Engineer: The target is an ArsR family transcriptional regulator: MMSPTEFFKTLSDATRLRCLFLLSQCKSLCVCDFMEILDAPQSRISRHFKYLRDAGLVTDERKDQWVHYRINPELAPQWRDMLKQNMNHIRGQQPFVDDLARLKVYLERGCC

The starting antibody Fv, numbered sequentially along each chain, is: VH: QITLKESGPTLVKPTQTLTLTCTVSGFSATFNAVHWIRQPPGKALEWLGVIKVNASTIYNAAFMSRLTITKDNSKNQVVLTMNNMDPVDTATYYCARLSFGKPLKMYWGQGTLVTVSS VL: DIQMTQSPSSLSASVGDRVTITCKASQDILKFLAWYQQKPGKAPKLLIYDPNRLKTGVPDRFSGSGYGTDFTFTISSLQPEDIATYFCQQLFSVPMTFGQGTKLEIK

Folding the sequences together gives this model.
């Protein structure tokens, strides 16, 4: 089970917070979407997602040749609610305004 | 040094299929999305579509029935195919890379004029 | 689709003049607007994005402003090398769309 300290520590990184924000807008996203929207190499994205997965916040699945990520569907309700509220509070701030606009450019009909 | 270069025929007859190749260097099409944009003479630019890192595509609905974008990562090439060409499709065709980092960066090819006439 | 309406379609001015071009979006595009310069036979050159941010290397006689639907591009003191077509682009959503352009000439 995730401790409160692990939860808040995971959210305190700028890149991990942006990744979680983008996932909160979609059912799932490809590692390629994060590379394009965040303008970051695959190795950097994968390292952050290892941290997120080890903390229990996200799960992954390989489709074709690409890894896809989603918010852990088994995340306890209190953590899920806190995550949702946090994302709602920050969506009007940078860089999340920019990130959301870039997501709209790379999504045709909602999420992947 | 980032460059994109469009190549293919400059003259196409009506009803024929246009195939253009964008060869990129200084970056990898494996890890970067590539856009296609065209400009009819004296008119506004028109966004045609994008091929994403995972090779999925988004097309402008106005063109999607005749438009296919593919890529070959081993050759660092992105290919535009447009079926059933018409004289109104006469335009300069560009491939481009858009980088949404800070600052915003845009890298355009030189463009290639494609004329559609009998 | 978001339409970008640009005004005027052409403009003739003297060296040293202040030049103003406007662009109107059919929907709210927030700050996601860019301005380009295009010379004949050349690819577009990005000048300004986030309506008021100059790309590195662009002279500061170029400026932009706006938010939402109404955007303005200004050359404070026109120079001979500024002869070109200028146009806006929305970067808010696909399909990304462009203004029809303003052809700028020197008297």
């Amino acid at each position: 089970m995730m401790s409160p300290t692990e939860f808040f520590k995971t959210l305190s990184d700028a890149t991990r917070l942006r990744c979680l924000f983008l996932l909160s807008q979609c059912k799932s996203l490809c590692v390629c979407d994060f590379m394009e929207i965040l303008d970051a190499p695959q190795s950097r994205i994968s390292r952050h997602f290892k941290y997120l997965r080890d903390a229990g916040l996200v799960t992954d699945e390989r489709k074709d040749q690409w890894v896809h990520y989603r918010i852990n569907p088994e995340l306890a309700p209190q953590w899920r609610d806190m995550l949702k509220q946090n994302m709602n509070h920050i969506r009007g701030q940078q860089p999340f305004v920019d990130d959301l606009a870039r997501l709209k450019v790379y999504l045709e009909r909602g999420c992947c | 040094q980032i460059t994109l270069k469009e190549s293919g025929p400059t003259l196409v007859k009506p009803t024929q299929t246009l195939t253009l190749t964008c060869t990129v260097s200084g970056f990898s099409a494996t890890f970067n999305a590539v856009h296609w944009i065209r400009q009819p003479p004296g008119k506004a630019l028109e966004w045609l579509g994008v091929i994403k890192v995972n090779a999925s595509t988004i097309y402008n609905a106005a063109f999607m029935s005749r438009l296919t974008i593919t890529k070959d990562n081993s050759k660092n090439q992105v290919v535009l195919t447009m079926n059933n060409m018409d004289p109104v499709d006469t335009a300069t065709y560009y491939c481009a890379r858009l980088s949404f980092g800070k600052p915003l960066k845009m890298y355009w090819g030189q463009g290639t004029l494609v004329t559609v006439s009998s | 689709d978001i339409q970008m309406t640009q005004s005027p379609s052409s403009l003739s001015a003297s060296v040293g003049d202040r030049v103003t071009i406007t662009c109107k979006a059919s929907q709210d595009i927030l700050k996601f607007l860019a301005w380009y310069q295009q010379k004949p036979g050349k690819a577009p050159k990005l000048l300004i994005y986030d309506p008021n941010r100059l790309k590195t290397g662009v002279p500061d006689r170029f400026s932009g402003s706006g938010y939402g639907t109404d955007f303005t591009f200004t050359i404070s003191s026109l120079q001979p090398e500024d002869i070109a077509t200028y146009f806006c682009q929305q970067l808010f959503s696909v399909p990304m769309t462009f203004g029809q352009g303003t052809k700028l000439e020197i008297k």

Analyst: All structures and outcomes here are computed, not measured.

Engineer: Does arginine in place of VH Lys52, with arginine in place of VL Ser93, undermine the starting design?

Analyst: No, it builds on it with a large predicted gain, and this variant becomes the incumbent. VH Lys52 forms a salt bridge to target Asp33. Arginine's broader charged tip reaches both Asp33 and Glu36 and still rests against target Tyr106, though a hydrogen bond to that residue's backbone goes. VL 93 only grazes the target before and after, so the extra bridge is the likelier cause, although neither edit is isolated.

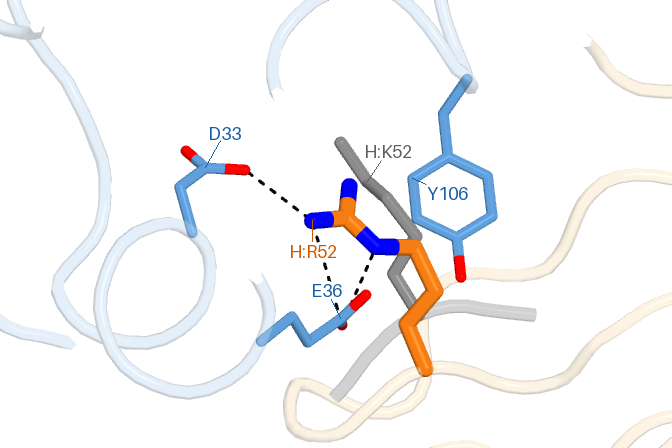
Arginine in place of VH Lys52 by target Asp33, Glu36 and Tyr106, with the old side chain gray, the new orange and the target blue. In every panel, a dashed line is a polar contact in that particular model; the text goes by what most predictions agree on, which may be fewer bonds.

Engineer: Tell me whether tyrosine in place of VH Ala33, with leucine in place of VL Val94, improves affinity.

Analyst: No, predicted affinity drops sharply, so the incumbent stays. The tyrosine hydrogen-bonds to target Asp33 and lies against Glu36 and Tyr106, which alanine only brushes. However, VH Arg52 loses its hold on those last two, suggesting crowding. VL 94 also loses its backbone hydrogen bond with target Val105.

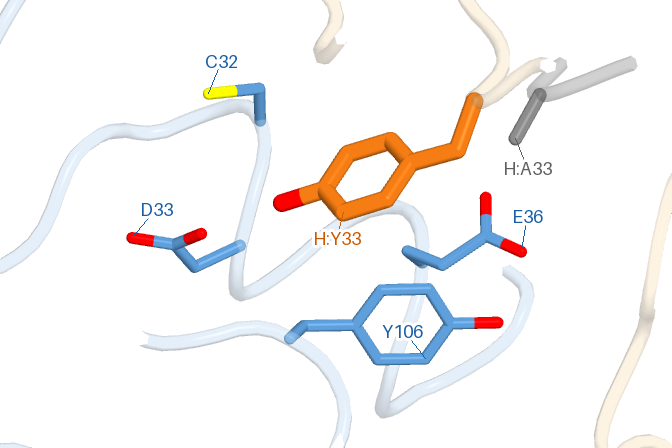
Tyrosine in place of VH Ala33 by target Asp33, Glu36 and Tyr106.

Engineer: Claim: with proline in place of VH Gly101 and arginine in place of VH Lys105, binding is about equal. True or false?

Analyst: False; it is predicted to be far worse, with no reliable pose. VH Gly101 skims target Asp39, and VH Lys105 has no stable partner. Proline may restrict a loop that needs glycine's flexibility.

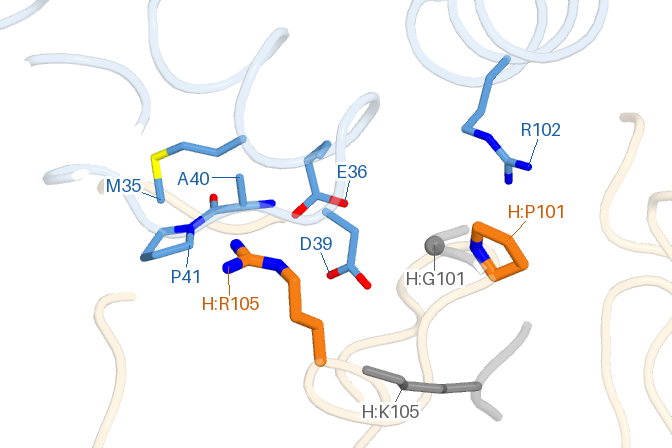
Proline and arginine in place of VH Gly101 and Lys105, with target Asp39 and Arg102.

Engineer: Does histidine in place of VH Lys105, with glutamine in place of VL Met96, undermine the incumbent?

Analyst: Yes, predicted binding suffers badly, and the variant cannot be placed with confidence. The lysine has no lasting contact and the methionine only grazes target Val105, so the contacts don't explain this.

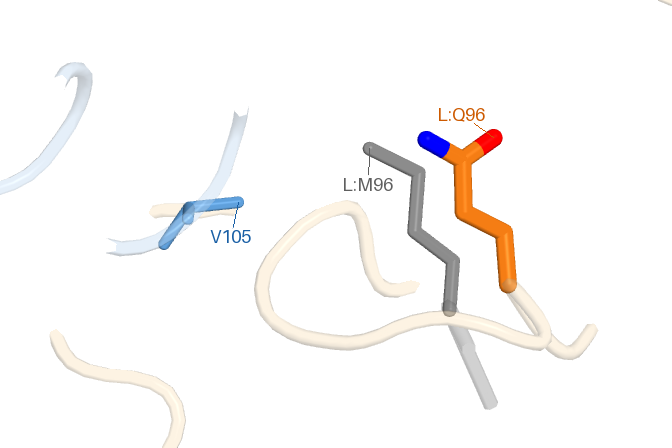
Glutamine in place of VL Met96 by target Val105.

Engineer: Does methionine in place of both VH Asn54 and VL Leu91 improve affinity?

Analyst: No, computed affinity falls steeply. VH 54 keeps target Cys32 and Trp66 and adds Cys30, while VL 91 still just brushes target Val105. Nothing in these contacts accounts for the loss.

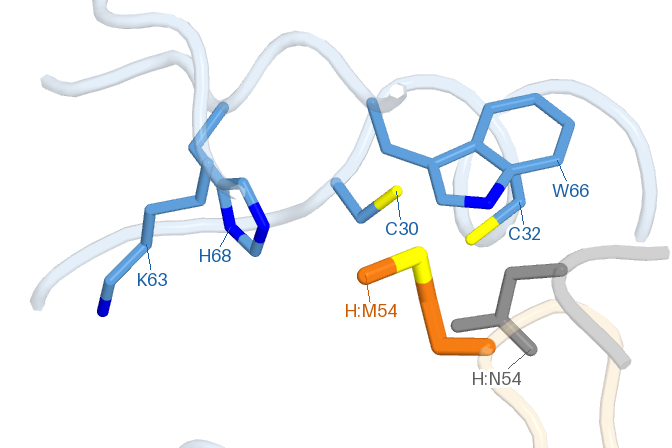
Methionine in place of VH Asn54 by target Cys30, Cys32 and Trp66.

Engineer: Claim: isoleucine in place of both VH Asn54 and VH Gly101 leaves binding about the same. True or false?

Analyst: False; modelled binding is far worse, and the pose is uncertain. The asparagine sits against target Cys32 and Trp66, the glycine near target Asp39. A branched side chain may fit poorly at either site.

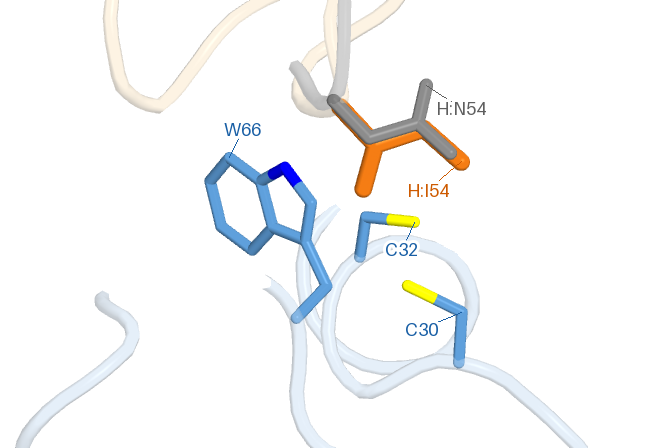
Isoleucine in place of VH Asn54, laid onto the earlier pose by target Cys32 and Trp66.

Engineer: Does lysine in place of VL Phe32, with histidine in place of VL Arg93, undermine the incumbent?

Analyst: Yes, severely in the predictions, and no dependable pose emerges. VL Phe32 lies against target Asp98 and Ala101, whereas VL Arg93 makes only glancing contacts. Losing the ring against that helix is a plausible cause.

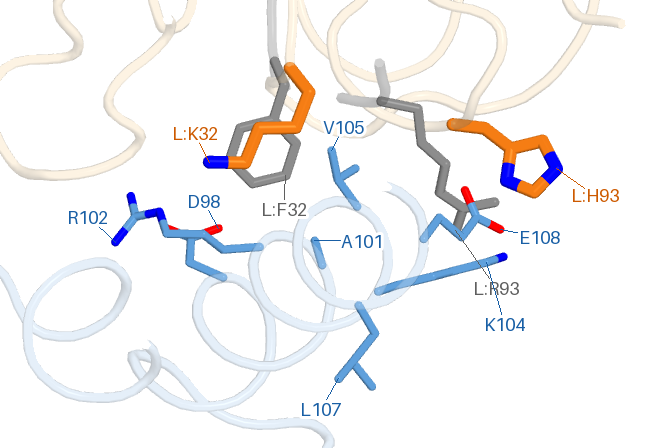
Lysine and histidine in place of VL Phe32 and Arg93, with target Asp98, Ala101 and Lys104.

Engineer: Tell me whether aspartate in place of VH His35, with lysine in place of VH Gly101, improves affinity.

Analyst: No, expected affinity drops greatly, with no trustworthy pose. The original residues lightly touch target Tyr106 and Asp39, respectively. Every trial replacing VH Gly101 so far fares badly, hinting that the loop needs glycine, though each includes another edit.

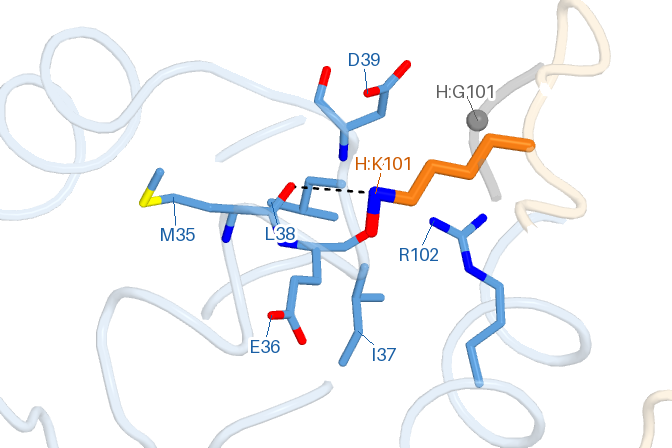
Lysine in place of VH Gly101 by target Glu36, Asp39 and Arg102.

Engineer: Claim: lysine in place of VH Arg52, with leucine in place of VH Ile58, matches the incumbent. True or false?

Analyst: False; predicted binding is much weaker. The bridges to target Asp33 and Glu36 vanish, and both positions leave target Tyr106 for Glu108 as the pose shifts. Lysine does bridge to Asp33 in the starting design, so it may not explain the shift alone.

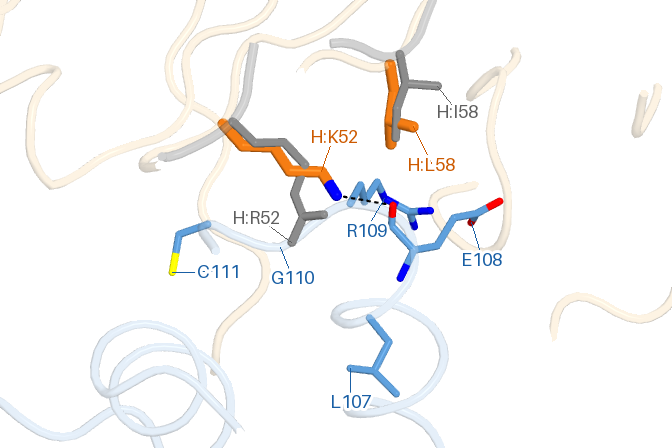
Lysine and leucine in place of VH Arg52 and Ile58 by target Glu108, with the old binder laid onto the new pose.

Engineer: Does asparagine in place of VH Phe31, with threonine in place of VH Lys102, undermine the incumbent?

Analyst: No, predicted binding improves, and both edits carry forward. VH 31 rests on target Met35 either way, and VH 102 has no stable contact before or after, so the contacts leave the gain unexplained.

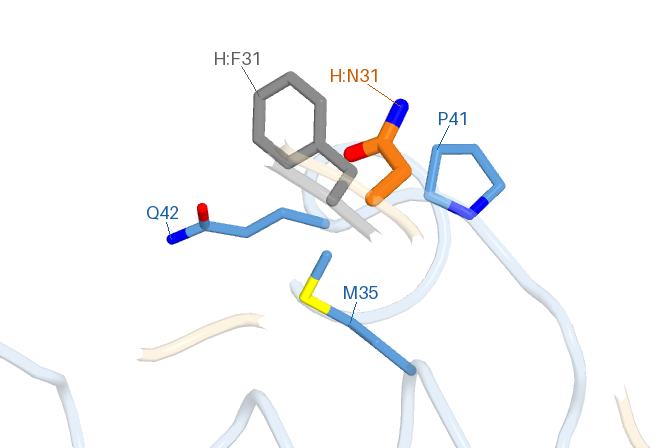
Asparagine in place of VH Phe31 by target Met35, Pro41 and Gln42.

Engineer: Does asparagine in place of VL Arg93, with tryptophan in place of VL Met96, improve affinity?

Analyst: No, computed affinity falls far below the new incumbent's. VL 93 stays peripheral, and VL 96 loses its light touch on target Val105. The backbone bond from VL Val94 to Val105 also goes, and VH Val50 and Ile58 come off target Tyr106. The bulky tryptophan may displace its neighbours.

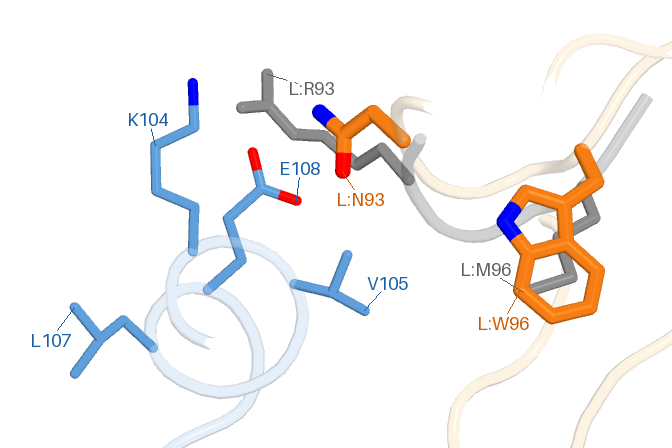
Asparagine and tryptophan in place of VL Arg93 and Met96, with target Val105 and Glu108.

Engineer: Claim: glycine in place of VH Val53, with leucine in place of VH Phe100, binds about equally. True or false?

Analyst: False; it is modelled as far weaker. The valine nestles among target Cys32, Met35, Glu36 and Trp66, with a backbone hydrogen bond to Glu36; glycine merely grazes Trp66. The leucine keeps target Val105 and adds Tyr106, but trades packing against Arg102 for a backbone hydrogen bond. Emptying valine's niche probably contributes.

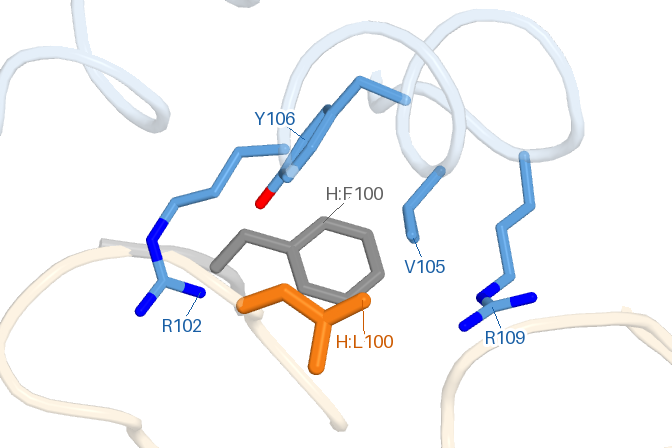
Leucine in place of VH Phe100 by target Arg102, Val105 and Tyr106, with the old binder laid onto the new pose.

Engineer: Does tryptophan in place of VL Phe32, with histidine in place of VL Val94, undermine the incumbent?

Analyst: Yes, the predicted loss is large. Tryptophan keeps phenylalanine's contacts with target Asp98, Ala101 and Arg102. Histidine engages target Val105 and Glu108, but both VL 94 and VH Val50 lose target Tyr106, which may matter more.

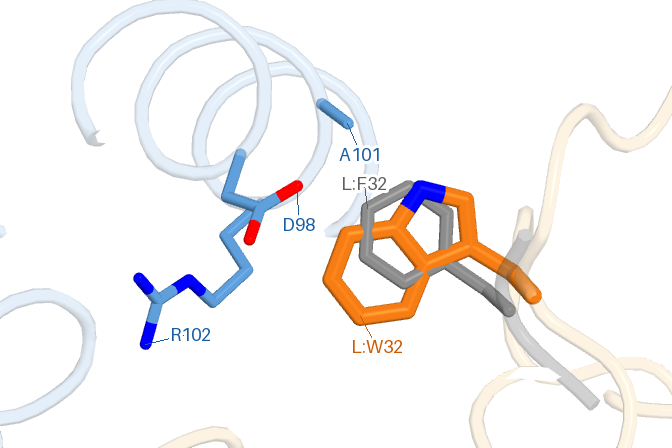
Tryptophan in place of VL Phe32 by target Asp98, Ala101 and Arg102.

Engineer: Tell me whether tryptophan in place of VH Val53, with leucine in place of VH Ile58, improves affinity.

Analyst: No, expected affinity plunges, and the pose is unresolved. Tryptophan may be too large for valine's niche by target Cys32 and Trp66, and leucine may fit target Tyr106 less well than isoleucine.

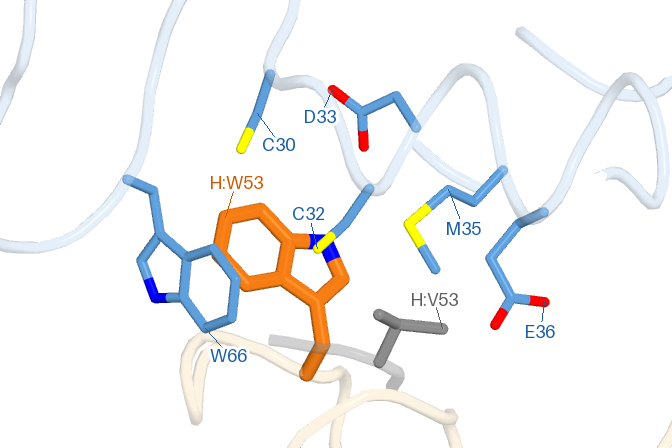
Tryptophan in place of VH Val53 by target Cys32, Met35, Glu36 and Trp66.

Engineer: Claim: valine in place of VH Thr30, with threonine in place of VL Leu91, matches the incumbent. True or false?

Analyst: False; predicted binding is worse. VH 30 loses a faint contact with target Met35, and VL 91 its backbone hydrogen bond to target Arg102. The pose shifts, and Arg102 bonds to the VH backbone instead but loses its packing against VH Phe100 and VL Phe32, apparently a poor trade.

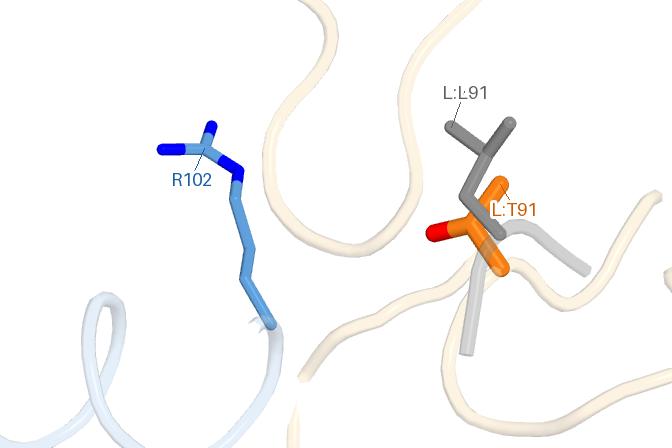
Threonine in place of VL Leu91 by target Arg102.

Engineer: Does methionine in place of VH Val50, with tyrosine in place of VH Arg52, undermine the incumbent?

Analyst: Yes, modelled binding weakens. VH 50 stays on target Tyr106, though VH Ile58 leaves it. The new tyrosine touches more of the target and hydrogen-bonds to its Asp33, but cannot form arginine's salt bridges. Charge seems to suit this acidic patch better than broader contact.

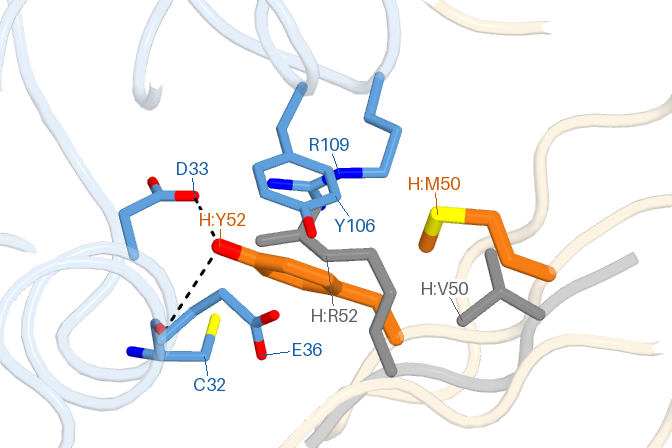
Methionine and tyrosine in place of VH Val50 and Arg52, with target Asp33, Glu36 and Tyr106.

Engineer: Does arginine in place of VH Lys105, with aspartate in place of VL Leu91, improve affinity?

Analyst: No, predicted affinity drops heavily, with no convincing pose. In this incumbent the lysine forms a salt bridge to target Asp39, and the leucine's backbone bonds to target Arg102. Both new charges look complementary, but the altered shapes may disturb those contacts.

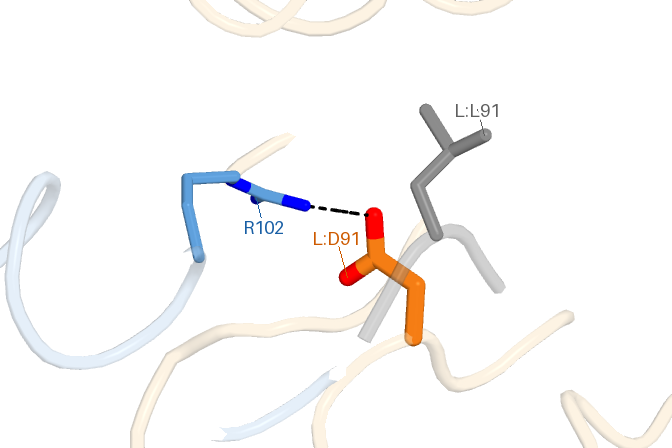
Aspartate in place of VL Leu91 by target Arg102.

Engineer: Claim: asparagine in place of VH His35, with tyrosine in place of VL Phe32, binds about equally. True or false?

Analyst: False; it is predicted to bind better, and both edits are kept. Tyrosine retains a ring against target Ala101 and exchanges packing on Asp98 and Arg102 for a hydrogen bond to Asp98. VH 35 gives up a slight touch on target Tyr106. VH Phe100 gains target Ala101 and takes over the backbone bond to Arg102 from VL Leu91. The added hydroxyl plausibly helps, but neither edit is tested alone.

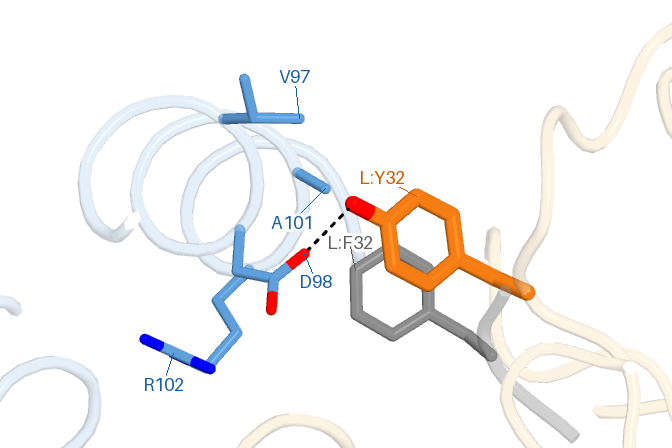
Tyrosine in place of VL Phe32 by target Asp98, Ala101 and Arg102.

Engineer: Which design is best overall?

Analyst: This last variant, predicted to bind far better than the start. It carries VH Asn31, Asn35, Arg52 and Thr102, with VL Tyr32 and Arg93: VH: QITLKESGPTLVKPTQTLTLTCTVSGFSATNNAVNWIRQPPGKALEWLGVIRVNASTIYNAAFMSRLTITKDNSKNQVVLTMNNMDPVDTATYYCARLSFGTPLKMYWGQGTLVTVSS VL: DIQMTQSPSSLSASVGDRVTITCKASQDILKYLAWYQQKPGKAPKLLIYDPNRLKTGVPDRFSGSGYGTDFTFTISSLQPEDIATYFCQQLFRVPMTFGQGTKLEIK

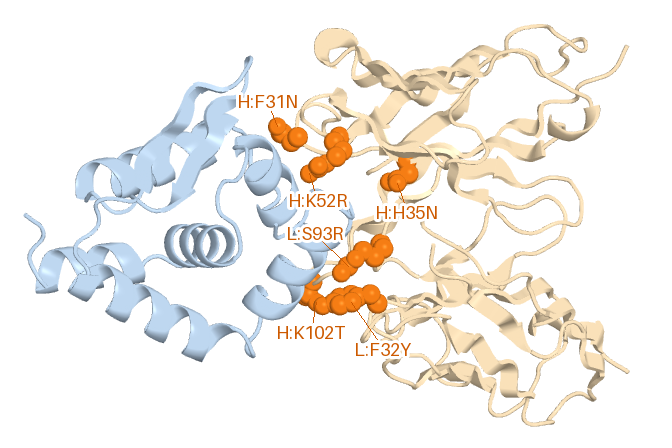
The final complex, with the target pale blue, the binder pale orange and side chains that differ from the start as orange spheres.

Engineer: What does this target want from a binder?

Analyst: The predictions favor positive charges facing its acids: VH Arg52 at target Asp33 and Glu36, VH Arg97 and Lys105 at Asp39, and VL Lys31 at Asp98. They favor aromatic rings, VH Phe100 and VL Tyr32, along the helix around target Ala101. Compact hydrophobic side chains suit the remaining patches: VH Val53, beside VH Asn54, at target Cys32 and Trp66, and VH Val50, VH Ile58 and VL Val94 around target Tyr106.

Because the edits come in pairs, lessons about single positions are inferences. Still, the predictions argue against crowding or neutralizing VH Arg52, resizing VH Val53, replacing VH Gly101, or gaining new contacts at the expense of those around target Tyr106.